# Refining an antibody Fv against a BolA family regulator

The site on this BolA family transcriptional regulator posed a problem of mixed chemistry. Its helices, strands and loops placed hydrophobic side chains among arginines, lysine and glutamates, so a binder had to cover nonpolar surface without burying charges that had no partner.

Target sequence: MTPEQLQALIRRSLPDAEVHAEDLTGTRDHWRLTVISEAFEGERLVAQHRMINEALAAQLKDNTIHALSLKTYTPARWAEAN

Starting antibody Fv: VH: QVQLQESGPGLVKPSETLSLTCTVSGGSIGILDYFWGWIRQPPGKGLEWIGSILGPGNINYNPSLKSRVTISVDTSKNQFSLKMNSMTAADTAVYYCARLDTEDDYDDDRYHILTWDYWGQGTLVTVSS VL: QSALTQPPSVSGAPGQRVAISCTGSSAYIGPRNHVHWYQQLPRTAPKLLIYGTNKRPSGVPDRFSGSQSGTSASLVITGLQPEDEADYFCQSNLDGTTEIVFGTGTKVTVL

Co-folded model of the target and the binder:
Amino acid sequence: MTPEQLQALIRRSLPDAEVHAEDLTGTRDHWRLTVISEAFEGERLVAQHRMINEALAAQLKDNTIHALSLKTYTPARWAEAN
Amino acid sequence: QVQLQESGPGLVKPSETLSLTCTVSGGSIGILDYFWGWIRQPPGKGLEWIGSILGPGNINYNPSLKSRVTISVDTSKNQFSLKMNSMTAADTAVYYCARLDTEDDYDDDRYHILTWDYWGQGTLVTVSS
Amino acid sequence: QSALTQPPSVSGAPGQRVAISCTGSSAYIGPRNHVHWYQQLPRTAPKLLIYGTNKRPSGVPDRFSGSQSGTSASLVITGLQPEDEADYFCQSNLDGTTEIVFGTGTKVTVL
Repeated sequence: MTPEQLQALIRRSLPDAEVHAEDLTGTRDHWRLTVISEAFEGERLVAQHRMINEALAAQLKDNTIHALSLKTYTPARWAEAN
Repeated sequence: QVQLQESGPGLVKPSETLSLTCTVSGGSIGILDYFWGWIRQPPGKGLEWIGSILGPGNINYNPSLKSRVTISVDTSKNQFSLKMNSMTAADTAVYYCARLDTEDDYDDDRYHILTWDYWGQGTLVTVSS
Repeated sequence: QSALTQPPSVSGAPGQRVAISCTGSSAYIGPRNHVHWYQQLPRTAPKLLIYGTNKRPSGVPDRFSGSQSGTSASLVITGLQPEDEADYFCQSNLDGTTEIVFGTGTKVTVL
């Protein structure tokens, strides 16, 4: 997996998503993703994380992604944090 | 009502791997509405979060422990599990499984409320030769 | 080195007021991060006592209250009762994540 492939998969269901991917182990199967999308507006944190889990369900099921750590923001909250 | 129960050995030898399972009843891990986590407490000391899992592969670990911890879920058994490698005497603790609720403050959606609302009874794990 | 620091102990006589502080960095206590409190009676699992800085779950007496200012939070117990003798922990998370931190814990002793 590459960061570009992860962003493309997430953008299938979250077209506006900005995705920052960090390979935690150098093995391209342990990822930290920061995802920014307006789709998170008004959503509980678990629902935001569930949207990403569902976008990557095939890769999680077949162990292409072995571990996934998430940070999620709306664009407004991302701008406040940075 | 949701209930959580830890199971696994109460005694582990130094350098060996701890394996614990949490069985969930009254709720479903597979619907991905809650995070599920492991928290430990050395005797007479404070609480330390070990890690949390939403569903298969969506896992967050305590950075100080991540090199030796694996958390997994078996949705068909409604269970989640902890493995911790290279156990030492410092790892002697009561181990809890718990459910993390992520209720937001919708009156001001700048806030997330993350609380442990259901806990197992805890299981003492002793590391001794 | 906990990210959230509490006094190790506080004490009071029955009927009195005690306060427990929880201090940390702005990553864990701030405008976007609420502090929650747990009561742990001897040999039991922790129980949620206060959430969202100042909210009480059903069944928690109104003598328990919480507040937050800057990078500090406070739990106050008024009308201290013998059954309030327990350990108390604050808890927060890193914004946007489920990375959890607990405070160092405070033993409340009723004299």

Nothing was tested at the bench; all structures and binding effects were computed. Numbering runs sequentially along each chain. Binder residues carry HC (heavy chain) or LC (light chain), and all others belong to the target. Each design was built on the best one so far, the template, and compared with it.

## 1. HC H112N and LC D95E

HC H112, in CDR-H3, rested against target L45, while LC D95, in CDR-L3, formed a salt bridge with R77. In the model, these substitutions appeared to boost binding, and the design became the template.

HC N112 made no lasting contact, but LC E95 kept the salt bridge and also lay against Y73. Glutamate's extra methylene may have let it serve both residues, although either substitution could have supplied the gain.

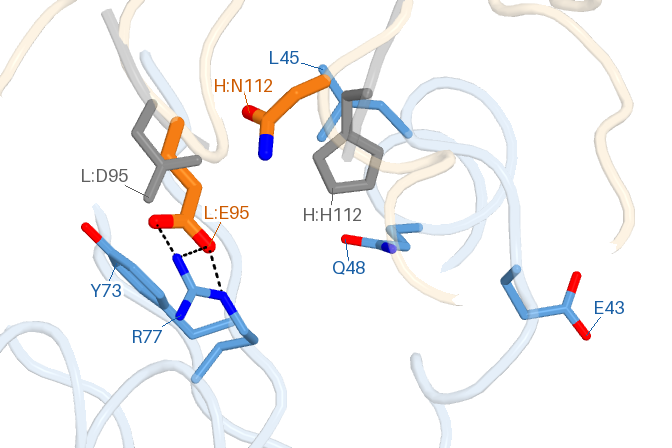
LC D95E and HC H112N near target L45, Y73 and R77, with old side chains gray, new ones orange and target residues blue. In every panel, a dashed line is a polar contact in that particular model; a bond that most other predictions lack is treated as absent in the text.

## 2. HC E103P, HC Y111N, LC R32G and LC G96T

HC E103 grazed target R44, and HC Y111 leaned on R77. LC R32 also lay against R77, despite their like charges, and paired with E80. The backbone of LC G96 hydrogen-bonded to H49 and T72. The design was predicted to be far inferior to the template and was dropped.

HC P103 still grazed R44, but HC N111 and LC G32 lost contact. LC T96 touched Y73 and gave up the glycine's hydrogen bonds, perhaps because a branched residue could not adopt the same backbone geometry.

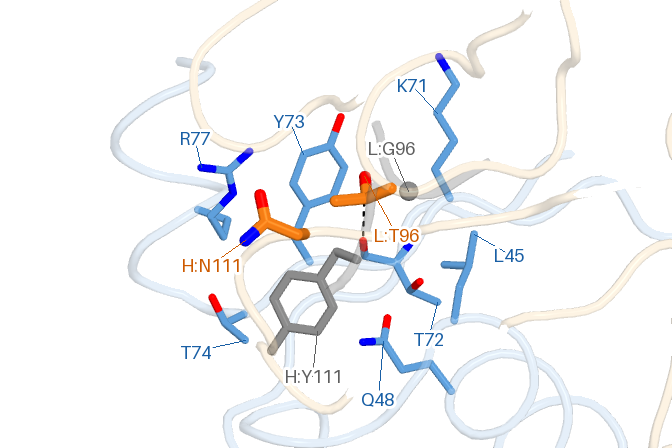
HC Y111N and LC G96T near target T72, Y73 and R77.

## 3. HC L32D, HC P56E, HC N60D and LC H34N

HC L32 met target R50 through side-chain packing and a backbone hydrogen bond, and HC N60 brushed S69. HC P56 and LC H34 had no regular contacts. With these substitutions, the target was expected to find the Fv a tighter partner, and all were carried forward.

HC D60 formed a salt bridge with target R32 and a hydrogen bond to S69. HC D32 kept only the backbone bond, and the other two positions stayed out of contact. Nearby, HC D33 gained R44 and V46, and HC N58 bonded to H49. Added negative charge plausibly suited this arginine-rich surface.

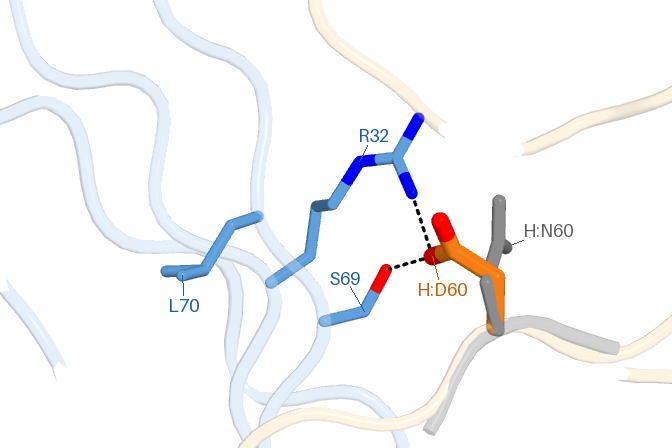
HC N60D beside target R32, S69 and L70.

## 4. HC D33P and HC N112V

HC D33, in CDR-H1, bridged target R44 and R50 and touched V46. In this template, HC N112 lay against L45 and bonded to its backbone. After the substitutions, predicted affinity was much lower, and the template stayed.

The pose shifted. HC P33 retained only V46, HC V112 lost contact, and HC F35 left V46 and H49. Neither new side chain could form salt bridges or hydrogen bonds, which probably loosened the hold on this helix.

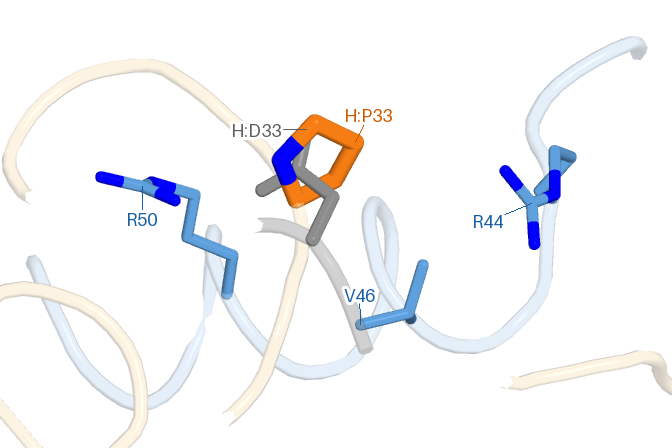
HC D33P with target R44, V46 and R50.

## 5. HC G57A

HC G57, in CDR-H2, made only glancing contact with target N53 and L60. The substitution appeared to compromise modelled binding and was not kept.

HC A57 gained a backbone hydrogen bond with L68, but HC N58 lost H49 and HC D33 lost R44. Glycine permits backbone angles that alanine resists, so the methyl group may have reshaped the loop at its neighbors' expense.

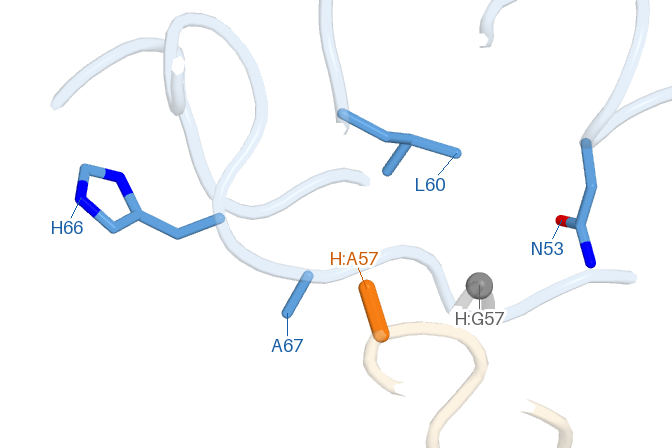
HC G57A near target N53, L60, H66 and A67.

## 6. HC N58D, HC D104L, LC R32K and LC G96A

HC N58 hydrogen-bonded to target H49 and N53 and nestled against L68 and L70. HC D104 lay along R44, LC R32 engaged R77 and E80, and LC G96 bonded to H49 and T72. The computed result was a binder far inferior to the template, which was retained.

The complex could not be modelled reliably, leaving the new contacts unknown. Possible causes included placing a charge beside leucines at HC 58 and again replacing the LC 96 glycine.

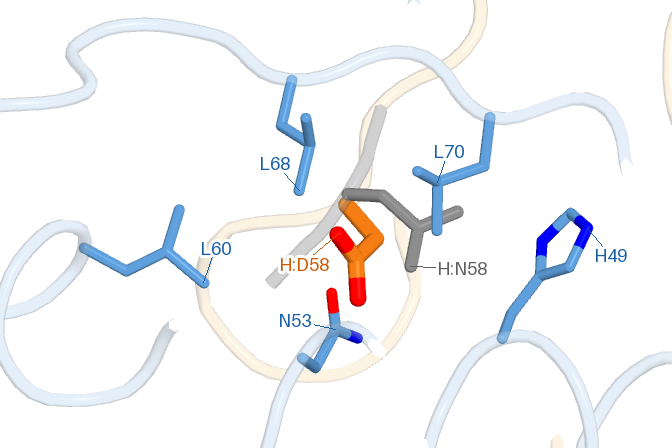
HC N58D, laid onto the earlier design's pose, among target H49, N53, L68 and L70.

## 7. HC I31S

HC I31, in CDR-H1, only skimmed target R50. With serine there, the Fv was expected to be a much looser partner, so the template was unchanged.

HC S31 made no stable contact. HC D33 lost R44 and V46, and HC D60 lost target R32. The isoleucine's own slight contact could not explain this; its bulk may have supported the loop's shape.

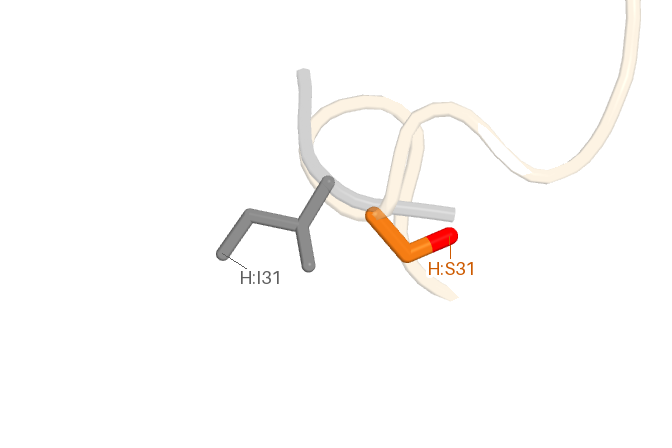
HC I31S, with no target residue close enough to be drawn.

## 8. HC L54V

HC L54, in CDR-H2, fitted against target V46, H49 and R50. Predicted affinity was much lower after the substitution, which was discarded.

HC V54 kept R50 and gained a backbone bond to N53, but no longer reached V46 or H49. HC N58 and HC D60 also lost contacts. Valine is hydrophobic too, but it is shorter and branches closer to the backbone, so it probably could not cover the same patch.

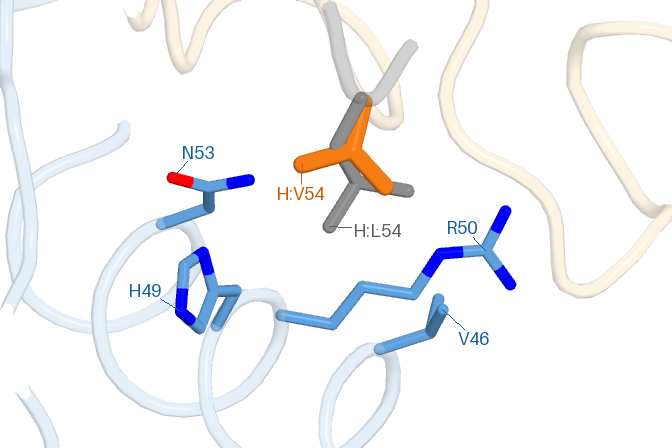
HC L54V facing target V46, H49, R50 and N53.

## 9. HC D32S, HC G57S, HC D107Y and LC T97S

The backbone of HC D32 bonded to target R50, HC G57 brushed N53 and L60, and LC T97 rested on K71. HC D107 had no persistent contact. Together the substitutions appeared to weaken modelled binding severely, and none was kept.

HC S32 and LC S97 preserved the old contacts, and HC Y107 found none. HC S57 bonded to the L68 backbone while HC N58 lost its bond to H49. This echoed design 5 and cast suspicion on replacing the glycine, though the other substitutions may have contributed.

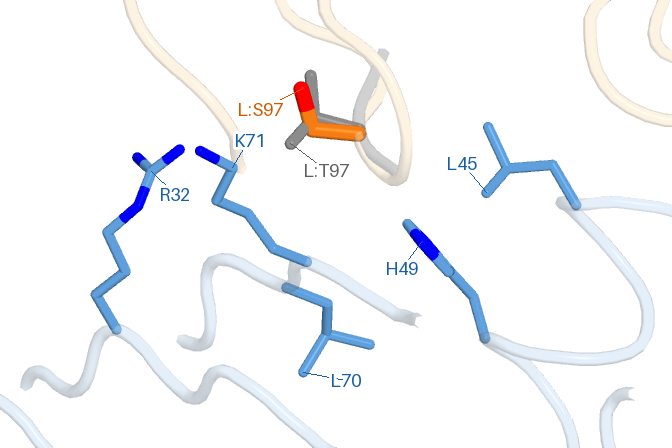
LC T97S near target L70 and K71.

## 10. HC D60S, HC D109S, HC N112Q and LC E95D

HC D60 engaged target R32 and S69, HC N112 held L45, and LC E95 spanned Y73 and R77. HC D109 had no settled contact. The design was predicted to be far inferior, and the template stood.

HC S60 merely skimmed L68 and S69, while HC S109 and HC Q112 made no lasting contacts. LC D95 had only a backbone bond to Y73. Losing the salt bridges to target R32 and R77 together was a likely cause.

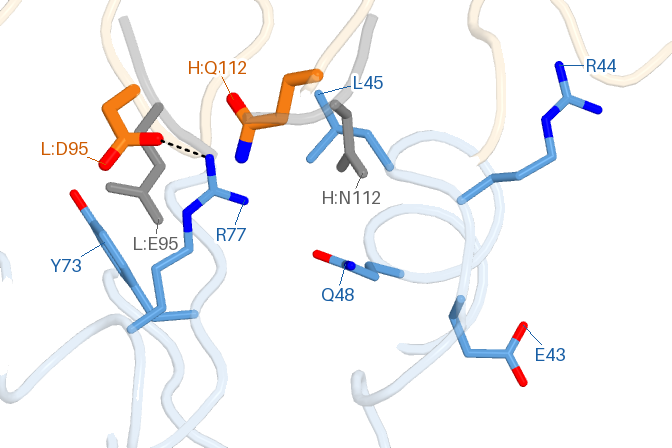
HC N112Q and LC E95D near target L45, Y73 and R77.

## 11. HC G30Y and HC D33W

HC G30 lay just within reach of target R50, and HC D33 contacted R44, V46 and R50. The target was expected to find this design a much looser partner, and it was set aside.

No trustworthy pose emerged. The large aromatic rings may have crowded CDR-H1, and tryptophan, like proline in design 4, removed the carboxylate that paired with the arginines.

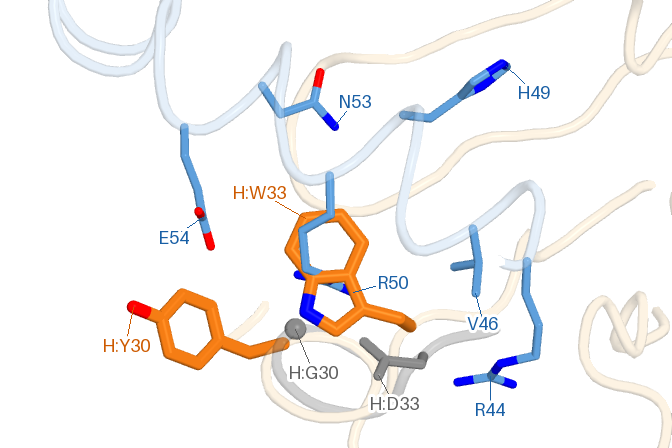
HC D33W and HC G30Y, laid onto the earlier design's pose, near target R44, V46 and R50.

## 12. LC L94E

LC L94, in CDR-L3, had no consistent contact with the target. After the substitution, predicted affinity was higher, and this design became the template.

LC E94 formed a salt bridge with target K71, while HC T102 traded packing on V46 for a bond to its backbone. The gain most likely came from giving the lysine a charged partner without displacing an existing contact at LC 94.

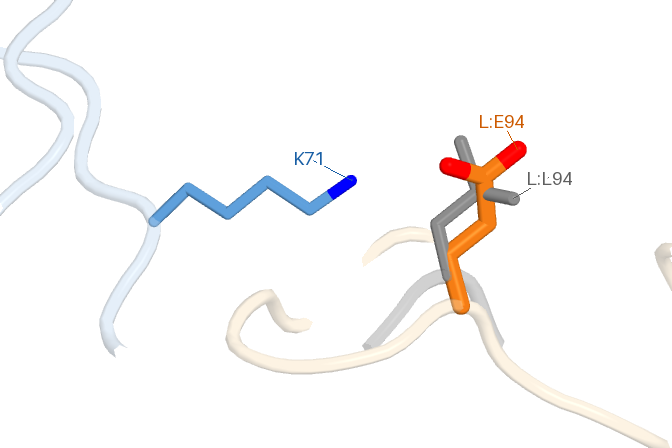
LC L94E beside target K71.

## 13. HC D32L, HC Y111R, HC N112D and LC E95D

HC D32 bonded to target R50 through its backbone, HC Y111 grazed R77, HC N112 touched L45, and LC E95 spanned Y73 and R77. The combination appeared to compromise computed binding and was not adopted.

HC L32 regained packing on R50, and HC R111 made no stable contact. HC D112 and LC D95 both paired with R77, but their packing on L45 and Y73 was gone, and HC D33 lost R44 and V46. An extra salt bridge apparently did not offset these losses.

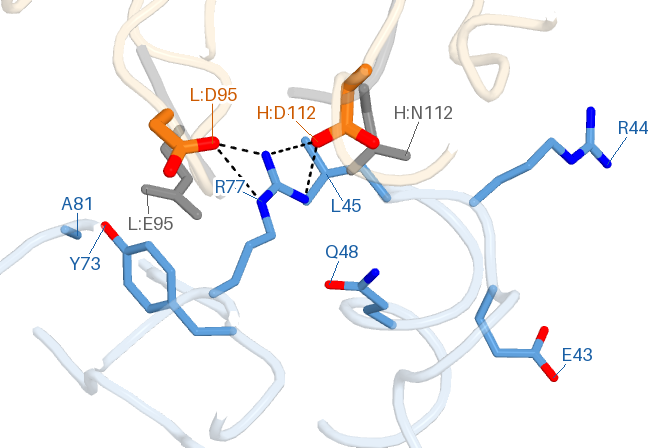
LC E95D and HC N112D near target L45, Y73 and R77.

## 14. HC D32E

HC D32 touched the target only through its backbone bond to R50. The substitution left predicted binding about on par with the template, which was retained.

HC E32 kept that bond and added packing on R50, while HC D33 lost R44 and V46. The gain and losses may have cancelled.

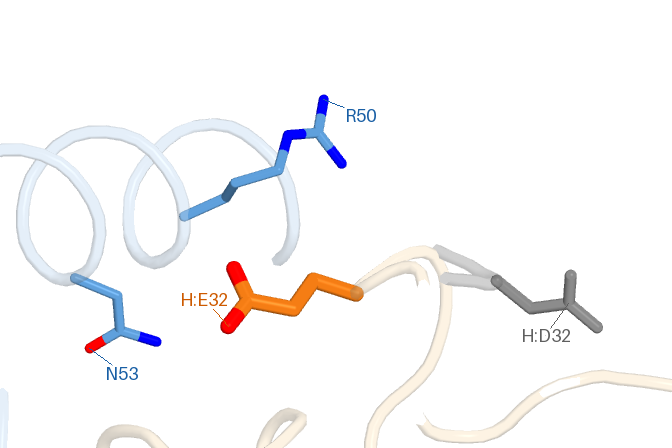
HC D32E near target R50 and N53, with the old binder laid onto the new pose.

## 15. HC F35I, HC D60A, HC T102D and HC Y106D

HC F35 covered target L45, V46 and H49, and HC D60 engaged target R32 and S69. HC T102 touched L45 and bonded to the V46 backbone, while HC Y106 brushed E41. The design was expected to be a looser partner and was not kept.

HC D102 bonded to the backbone of L45 and V46, but HC I35 reached only V46. HC A60 merely grazed L68, and HC D106 lost contact. The new hydrogen bonds probably could not repay the missing aromatic cover and salt bridge.

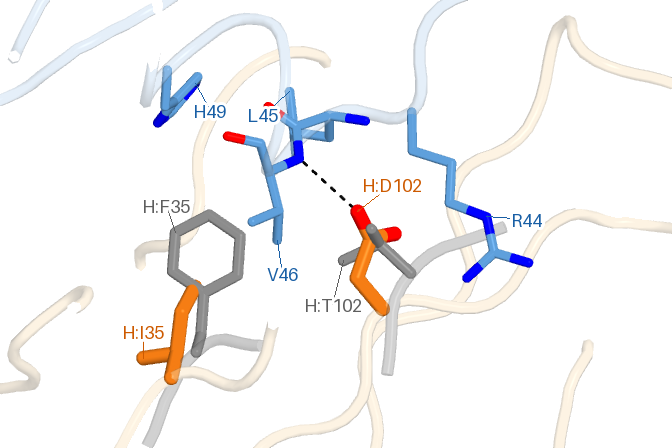
HC T102D and HC F35I against target R44, L45, V46 and H49.

## The final design and what the predictions favored

Design 12 was the best overall. It carried HC L32D, P56E, N60D and H112N together with LC H34N, L94E and D95E. Its interface was modelled with confidence, and it was predicted to bind far better than the starting Fv.

Final Fv: VH: QVQLQESGPGLVKPSETLSLTCTVSGGSIGIDDYFWGWIRQPPGKGLEWIGSILGEGNIDYNPSLKSRVTISVDTSKNQFSLKMNSMTAADTAVYYCARLDTEDDYDDDRYNILTWDYWGQGTLVTVSS VL: QSALTQPPSVSGAPGQRVAISCTGSSAYIGPRNNVHWYQQLPRTAPKLLIYGTNKRPSGVPDRFSGSQSGTSASLVITGLQPEDEADYFCQSNEEGTTEIVFGTGTKVTVL

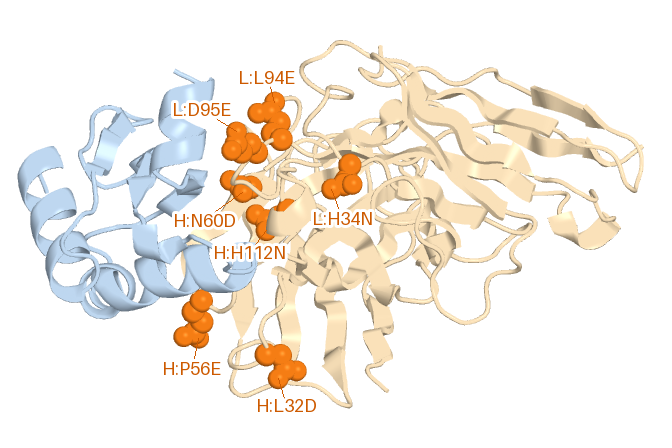
The final complex, with the target pale blue, the binder pale orange and side chains that differ from the start as orange spheres.

The predictions favored a hydrophobic center surrounded by well-placed acids. HC F35 and HC L54 covered target L45, V46 and H49, with HC L114 also on L45 and the neutral amide of HC N58 bonding to H49 and N53. Around them, HC D33 paired with R44 and R50, HC D60 with target R32, LC E94 with K71, and LC E95 with R77. Of these acids, only LC E94 was tested alone. Backbone bonds from HC I59 to L68 and from LC G96 to T72 secured the target's strands, while HC 32 accepted either aspartate or glutamate.

The predictions argued against shortening HC L54, making HC I31 small and polar, or giving HC G57 a side chain. Less directly, they warned against replacing LC G96, shrinking HC F35 or removing the acids at HC 33 and HC 60. This target appeared to want carboxylates that could reach its basic residues while leaving the central packing and loop shapes intact.